# Editing a minibinder against a Bacillus group-specific protein

The target is a Bacillus protein annotated as a group-specific protein, and the sequence here may be just one domain of it.

Target sequence: MVQDNYDLLCLGGMLKDLKEDKKQELWIVGNNLKYSEETWKRIKNHFGTTHVIPRFISNSSFSLDGLNPMNARIILLDTWWQNKNAVNLLKSFIPLARQCRQISNI

The binder is a helical minibinder of 68 residues.

Starting design: SPEERGRDLVLRALRIQRVAAALKRNHPENAPDPEQLRELLRVMLAMAAPYVPGELVRRLERAIREVQ

Structure prediction before any mutation:
Amino acid sequence: MVQDNYDLLCLGGMLKDLKEDKKQELWIVGNNLKYSEETWKRIKNHFGTTHVIPRFISNSSFSLDGLNPMNARIILLDTWWQNKNAVNLLKSFIPLARQCRQISNI
Amino acid sequence: SPEERGRDLVLRALRIQRVAAALKRNHPENAPDPEQLRELLRVMLAMAAPYVPGELVRRLERAIREVQ
């Protein structure tokens, strides 16, 4: 696979950091919940067992309610821009997040 | 550098516009609302504009007008 080995190295480091600091959360943003969950399964298969439980940002207008980005590490999947929450994420959440990385399709 | 990040942001926005146009042609049922897409691209432009040449700003402005 030529899907950027750099993306996989960054994901590995991120997952390690999340395991070591339980205050941090992993947010996954794809175009919809199903695609995000399927992509997460592929990520887990690559790295094997992980204890990280991500938050999937769905198309529901409630998906961002009450969320605090200060401890969030946000993964934008290749389809993130199709998500109904994309504008709000980009304007109000990503600038405050601990990390945001857009990855290519896995 | 902020210039590299800004340029990357503009290039990603231009790609989004091209992919969205193709999506509308081939799978219009999956195409995002055009006003939402224009707003997203405008936010990306605003974030990048201080750090990129005016030519790139104008390219993205044109792409935004072409949405839908």

The site centres on the target's helical residues W80, W81, Q82, A86, V87, L90 and K91, along with N83 and K84 in a loop. At the start, the binder's first helix and the loop after it meet target W81, while its second helix lies along the stretch from W80 to K91. Off to one side, binder R12 touches target Q102.

Every structure here, and every verdict on whether binding rises, falls or holds, is computed rather than measured. Each variant is built on the best design so far and compared with it.

## M44F

Does predicted binding rise after M44F?

Result: Yes, it rises in the prediction.

On the binder's second helix, M44 only grazes target L90. F44 packs against both L90 and target W80, suggesting that a broad aromatic ring covers this hydrophobic patch better than a slim, flexible methionine. Elsewhere, binder R12 trades its packing on target Q102 for a hydrogen bond. F44 is carried forward.

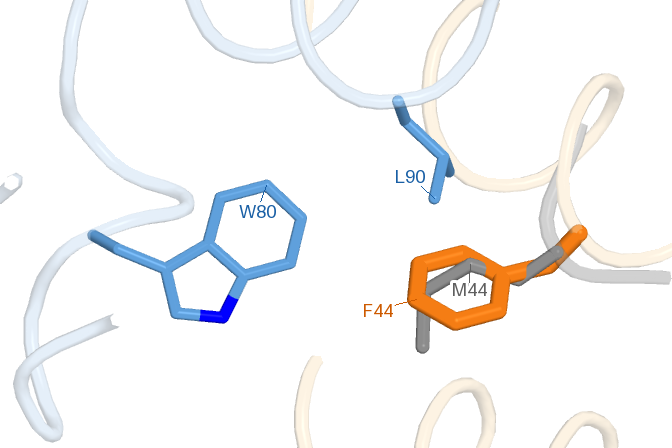
M44F beside target W80 and L90, with the old side chain in gray, the new one in orange and target residues in blue. Only one of the repeated predictions is pictured each time, with dashes for its possible hydrogen bonds; the discussion ignores those that don't recur across predictions.

## I16L

Does I16L improve recognition of the target?

Result: No, predicted recognition worsens sharply.

I16, on the binder's first helix, rests against target W81. With leucine there, the binder cannot be placed on the target with confidence. The two side chains share size and hydrophobicity but branch at different carbons, so shape probably matters here. I16 stays.

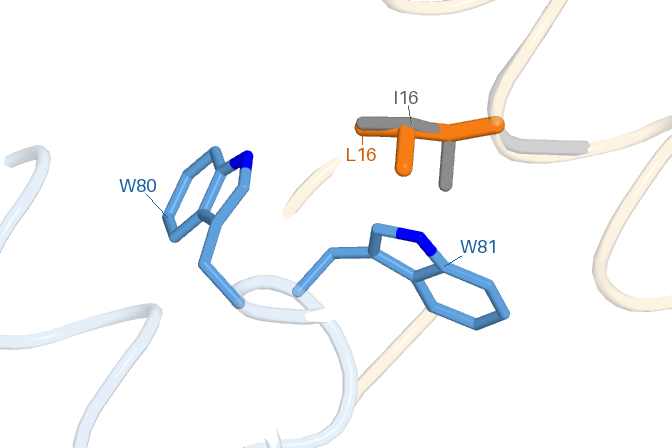
I16L near target W80 and W81, with the variant laid onto the earlier design's pose.

## I16F/L37W

How does binding shift, if at all, with I16F/L37W?

Result: It is predicted to shift far downward.

Both binder positions face target W81: I16 packs against it, and L37 brushes it from the second helix. The variant has no reliable bound arrangement. Two large rings may crowd the tryptophan, though the loss cannot be assigned to either edit. Both are dropped.

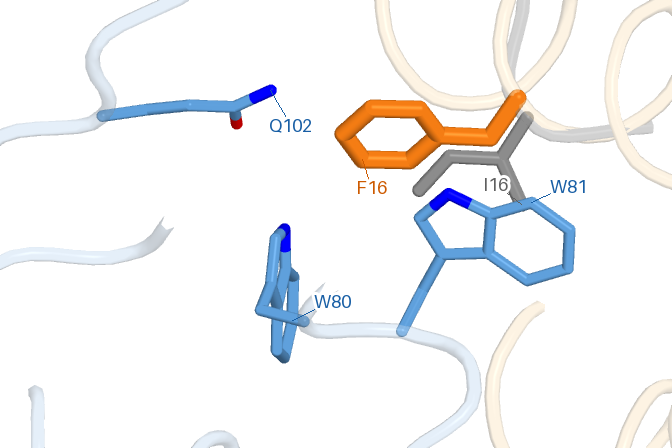
I16F with target W80, W81 and Q102, the variant overlaid on the earlier design's pose.

## A63V

Would the A63V variant outcompete the best design so far?

Result: No, it would be expected to lose by a wide margin.

Position 63 is on the binder's third helix, and neither alanine nor valine makes steady contact with the target. Yet binder R12 loses its hydrogen bond to target Q102, and binder L40 loses its packing on target W80. Perhaps valine, bulkier and less suited to helices, disturbs how the binder's own helices sit together. A63 stays.

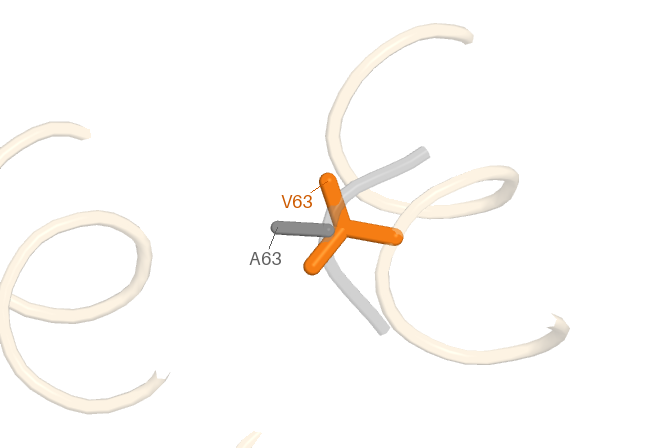
A63V, with no target residue near enough to draw.

## Q36H

Does Q36H weaken the interaction with the target?

Result: No, the modelled interaction tightens.

Q36, on the binder's second helix, forms a hydrogen bond with the backbone of target N83. H36 keeps that bond, adds one to the backbone of target W81 and packs against target K84. Histidine's compact ring can both donate and accept hydrogen bonds, which plausibly suits the exposed backbone where the target's helix turns into a loop. H36 joins F44 in the best design so far.

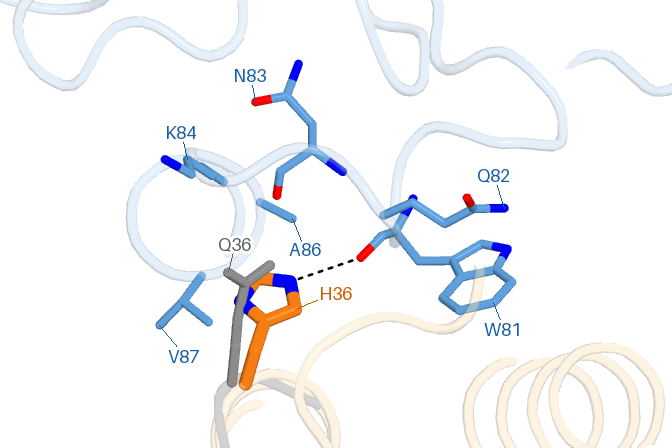
Q36H among target W81, Q82, N83, K84, A86 and V87.

## I16H/L37F

What is the binding outcome of I16H/L37F?

Result: Severely impaired binding is predicted.

Binder I16 packs on target W81 and L37 lightly touches it, but with these replacements no dependable complex emerges. Histidine brings polarity to a hydrophobic contact and phenylalanine adds bulk nearby; either could be responsible. Neither is kept.

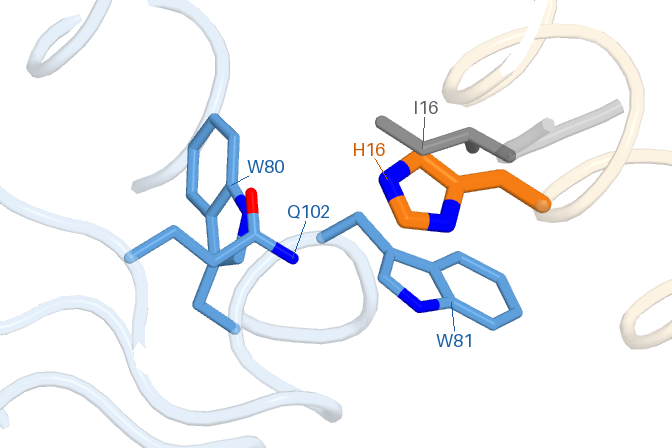
I16H near target W80, W81 and Q102.

## A20V/V43S

Does predicted binding rise after A20V/V43S?

Result: No, it is predicted to fall steeply.

A20, on the binder's first helix, sits against target W81, while V43 on the second helix packs on target L90 and K91. The variant's placement is uncertain. Valine needs more room than alanine, and serine offers less hydrophobic surface than valine, but this pair cannot separate the two effects. Both edits are discarded.

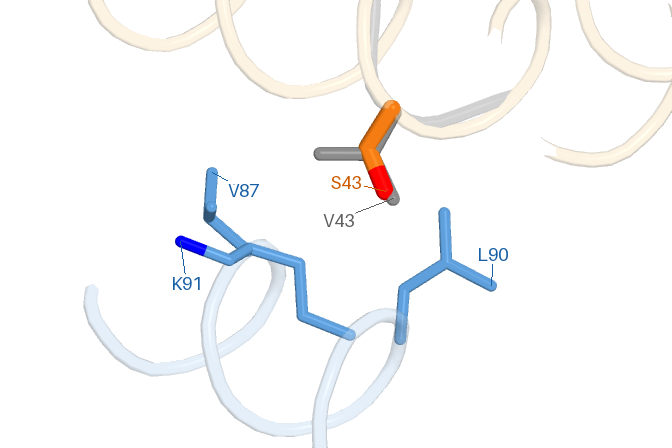
V43S beside target V87, L90 and K91, with the variant superimposed on the earlier design's pose.

## I16K

Does I16K improve recognition of the target?

Result: No, computed recognition is much worse.

Lysine replaces the binder isoleucine that packs on target W81, and the model no longer settles on a clear binding mode. Burying a charge may be costly, but uncharged leucine also fares badly here, so losing isoleucine's particular fit is the more general explanation. I16 stays.

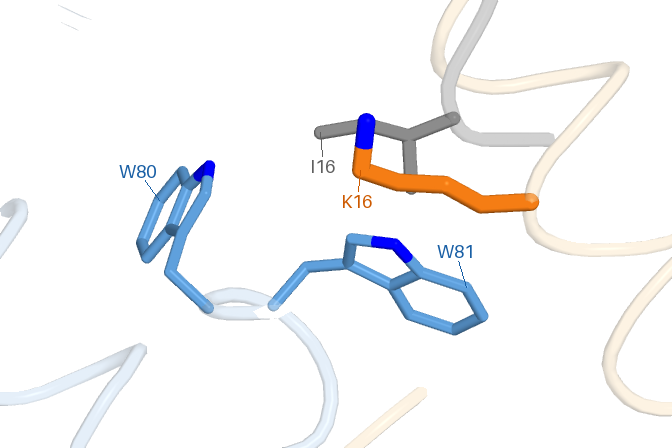
I16K next to target W80 and W81.

## A20V

How does binding shift, if at all, with A20V alone?

Result: It shifts strongly downward in the prediction.

Binder A20 meets target W81 with just a methyl group, and valine leaves the complex without a trustworthy pose. There is probably too little room for a branched side chain. This edit is enough to produce a loss like that of A20V/V43S, so the effect of V43S remains unknown. A20 stays.

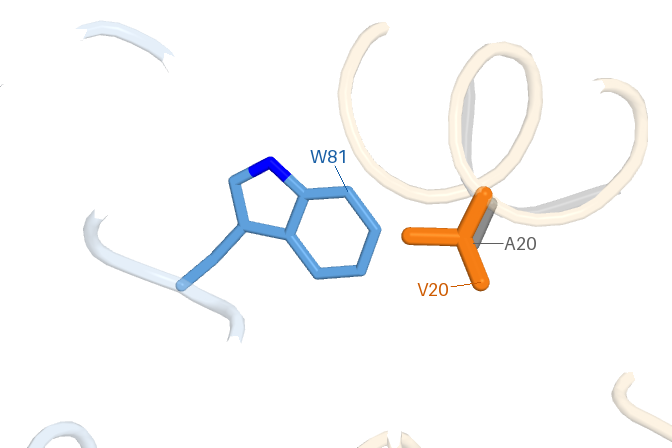
A20V against target W81, with the variant laid onto the earlier design's pose.

## L40Y

Would the L40Y variant outcompete the best design so far?

Result: No, it is predicted to lose heavily.

L40, on the binder's second helix, lies at the heart of the interface, touching target W80, W81, A86, V87 and L90. With tyrosine, the binder cannot be docked convincingly. A longer, rigid ring tipped with a hydroxyl likely fits poorly in this hydrophobic hollow. L40 stays.

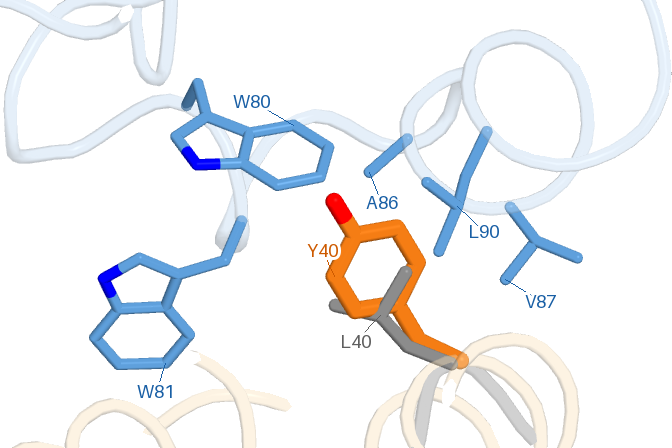
L40Y among target W80, W81, A86, V87 and L90, the variant overlaid on the earlier design's pose.

## H36Y/V43Q

Does H36Y/V43Q weaken the interaction with the target?

Result: Yes, the modelled interaction weakens greatly.

Binder H36 hydrogen-bonds to the backbone of target W81 and N83 and leans on K84, while binder V43 packs on target L90 and K91. The variant has no well-defined position on the target. Tyrosine may be too long for those backbone bonds, and glutamine too polar beside L90, but neither is tested alone. Both are dropped.

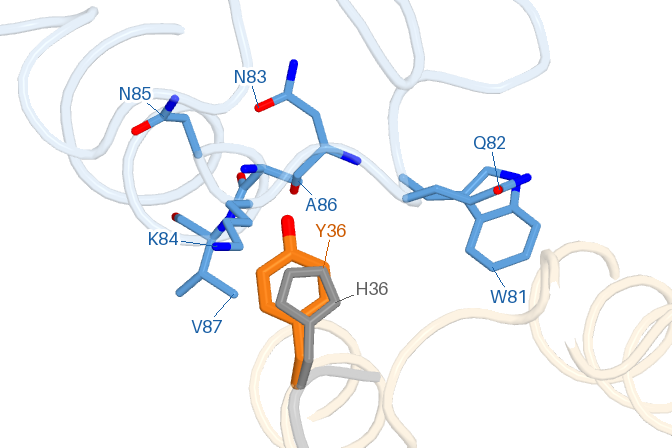
H36Y near target W81 through V87, with the variant superimposed on the earlier design's pose.

## E39F

What is the binding outcome of E39F?

Result: Greatly impaired binding is expected.

E39, on the binder's second helix, packs against target V87; in the starting design it also forms a salt bridge with target K91. Phenylalanine might seem a natural partner for valine, yet the complex becomes uncertain. This edge of the interface may prefer an acidic side chain or simply a less bulky one. The edit is not kept.

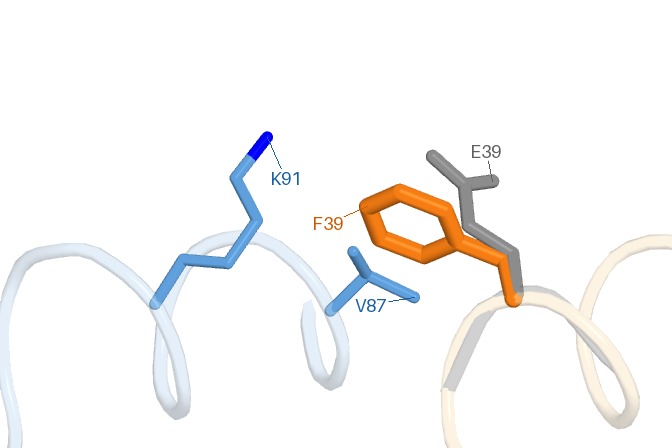
E39F beside target V87 and K91, with the variant laid onto the earlier design's pose.

## I16L with H36 in place

Does predicted binding rise after I16L, now that the binder carries H36?

Result: No, the prediction again shows a large fall.

Binder I16 still packs on target W81, and leucine again yields no reliable complex. The added contacts of H36 do not compensate, which strengthens the inference that this spot favors isoleucine's shape. I16 stays.

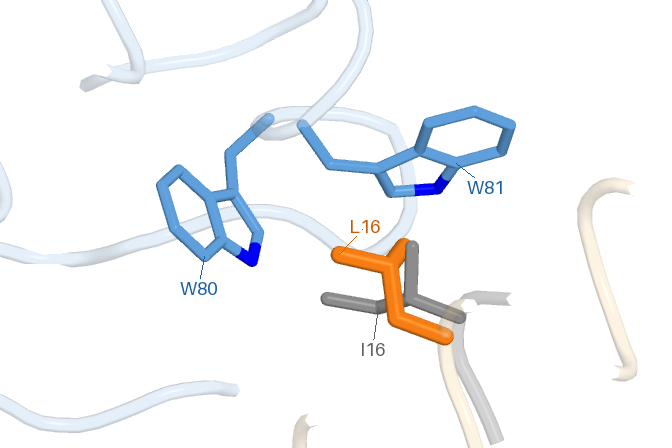
I16L near target W80 and W81.

## R15S

Does R15S improve recognition of the target?

Result: No, predicted recognition worsens.

Neither arginine nor serine at this position on the binder's first helix touches the target steadily, so the contacts do not explain the decline. Serine's weaker preference for helices is one possible cause. R15 stays.

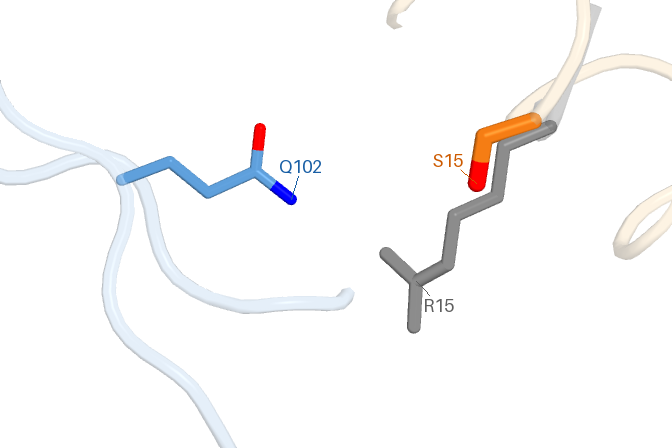
R15S with target Q102.

## N30Q/E39D

How does binding shift, if at all, with N30Q/E39D?

Result: It is predicted to shift upward.

In the binder's loop, Q30 grazes target Q82 just as N30 does. On the second helix, D39 keeps the negative charge of E39 but is shorter, and only brushes target V87 where glutamate packs against it. These contacts do not account for the gain, and neither edit can be credited alone. Both are carried forward.

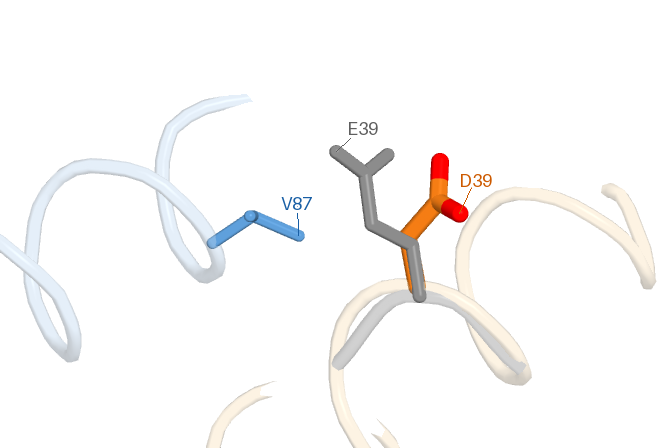
E39D beside target V87.

## M47H

Would the M47H variant outcompete the best design so far?

Result: No, it would be expected to lose badly.

M47, on the binder's second helix, packs against target L90. H47 keeps that contact and adds a hydrogen bond to the L90 backbone, but binder H36 loses its bond to the backbone of target W81. The rigid, polar ring may nudge the helix out of position, so a new hydrogen bond need not be a net gain. M47 stays.

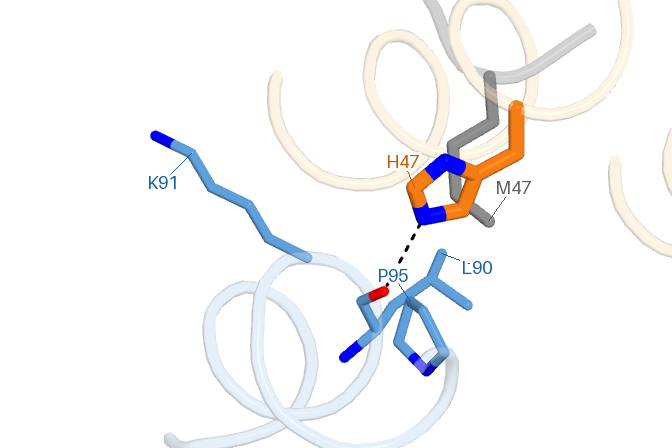
M47H near target L90, K91 and P95.

## The final design

The best design overall carries N30Q/Q36H/E39D/M44F. It is predicted to bind far better than the starting design, and its interface is modelled with confidence.

Final design: SPEERGRDLVLRALRIQRVAAALKRNHPEQAPDPEHLRDLLRVFLAMAAPYVPGELVRRLERAIREVQ

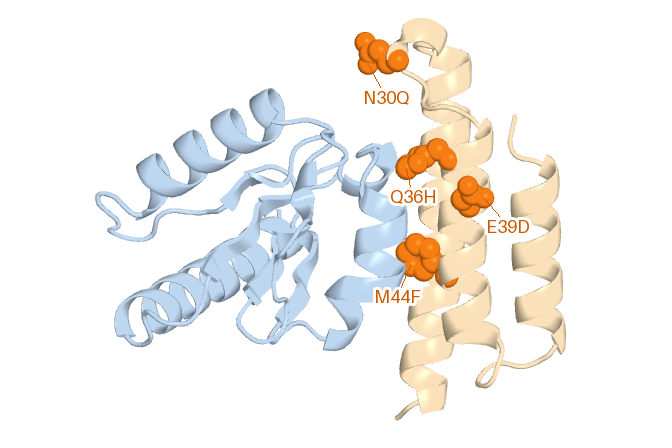
The whole final complex, with the target in pale blue, the binder in pale orange and side chains that differ from the start as orange spheres.

## What this target wants from a binder

The predictions favor a close hydrophobic fit around target W81, supplied by binder I16, V19, A20 and P32. Isoleucine is preferred at 16, even over leucine, and little alanine over valine at 20. V19 and P32 are never varied.

On the binder's second helix, they favor leucine in the central hollow at 40, an aromatic ring at 44 to reach target W80 and L90, and flexible methionine at 47. V43 covers target L90 and K91, though its replacements appear only in pairs. Histidine at 36 supplies hydrogen bonds to the target's backbone, and the edge does well with D39 and Q30 together.

The predictions argue against extra bulk at binder positions 20, 39 and 40, and against charge at 16 or histidine at 47. They also favor leaving binder R15 and A63 alone, even though neither makes steady contact with the target.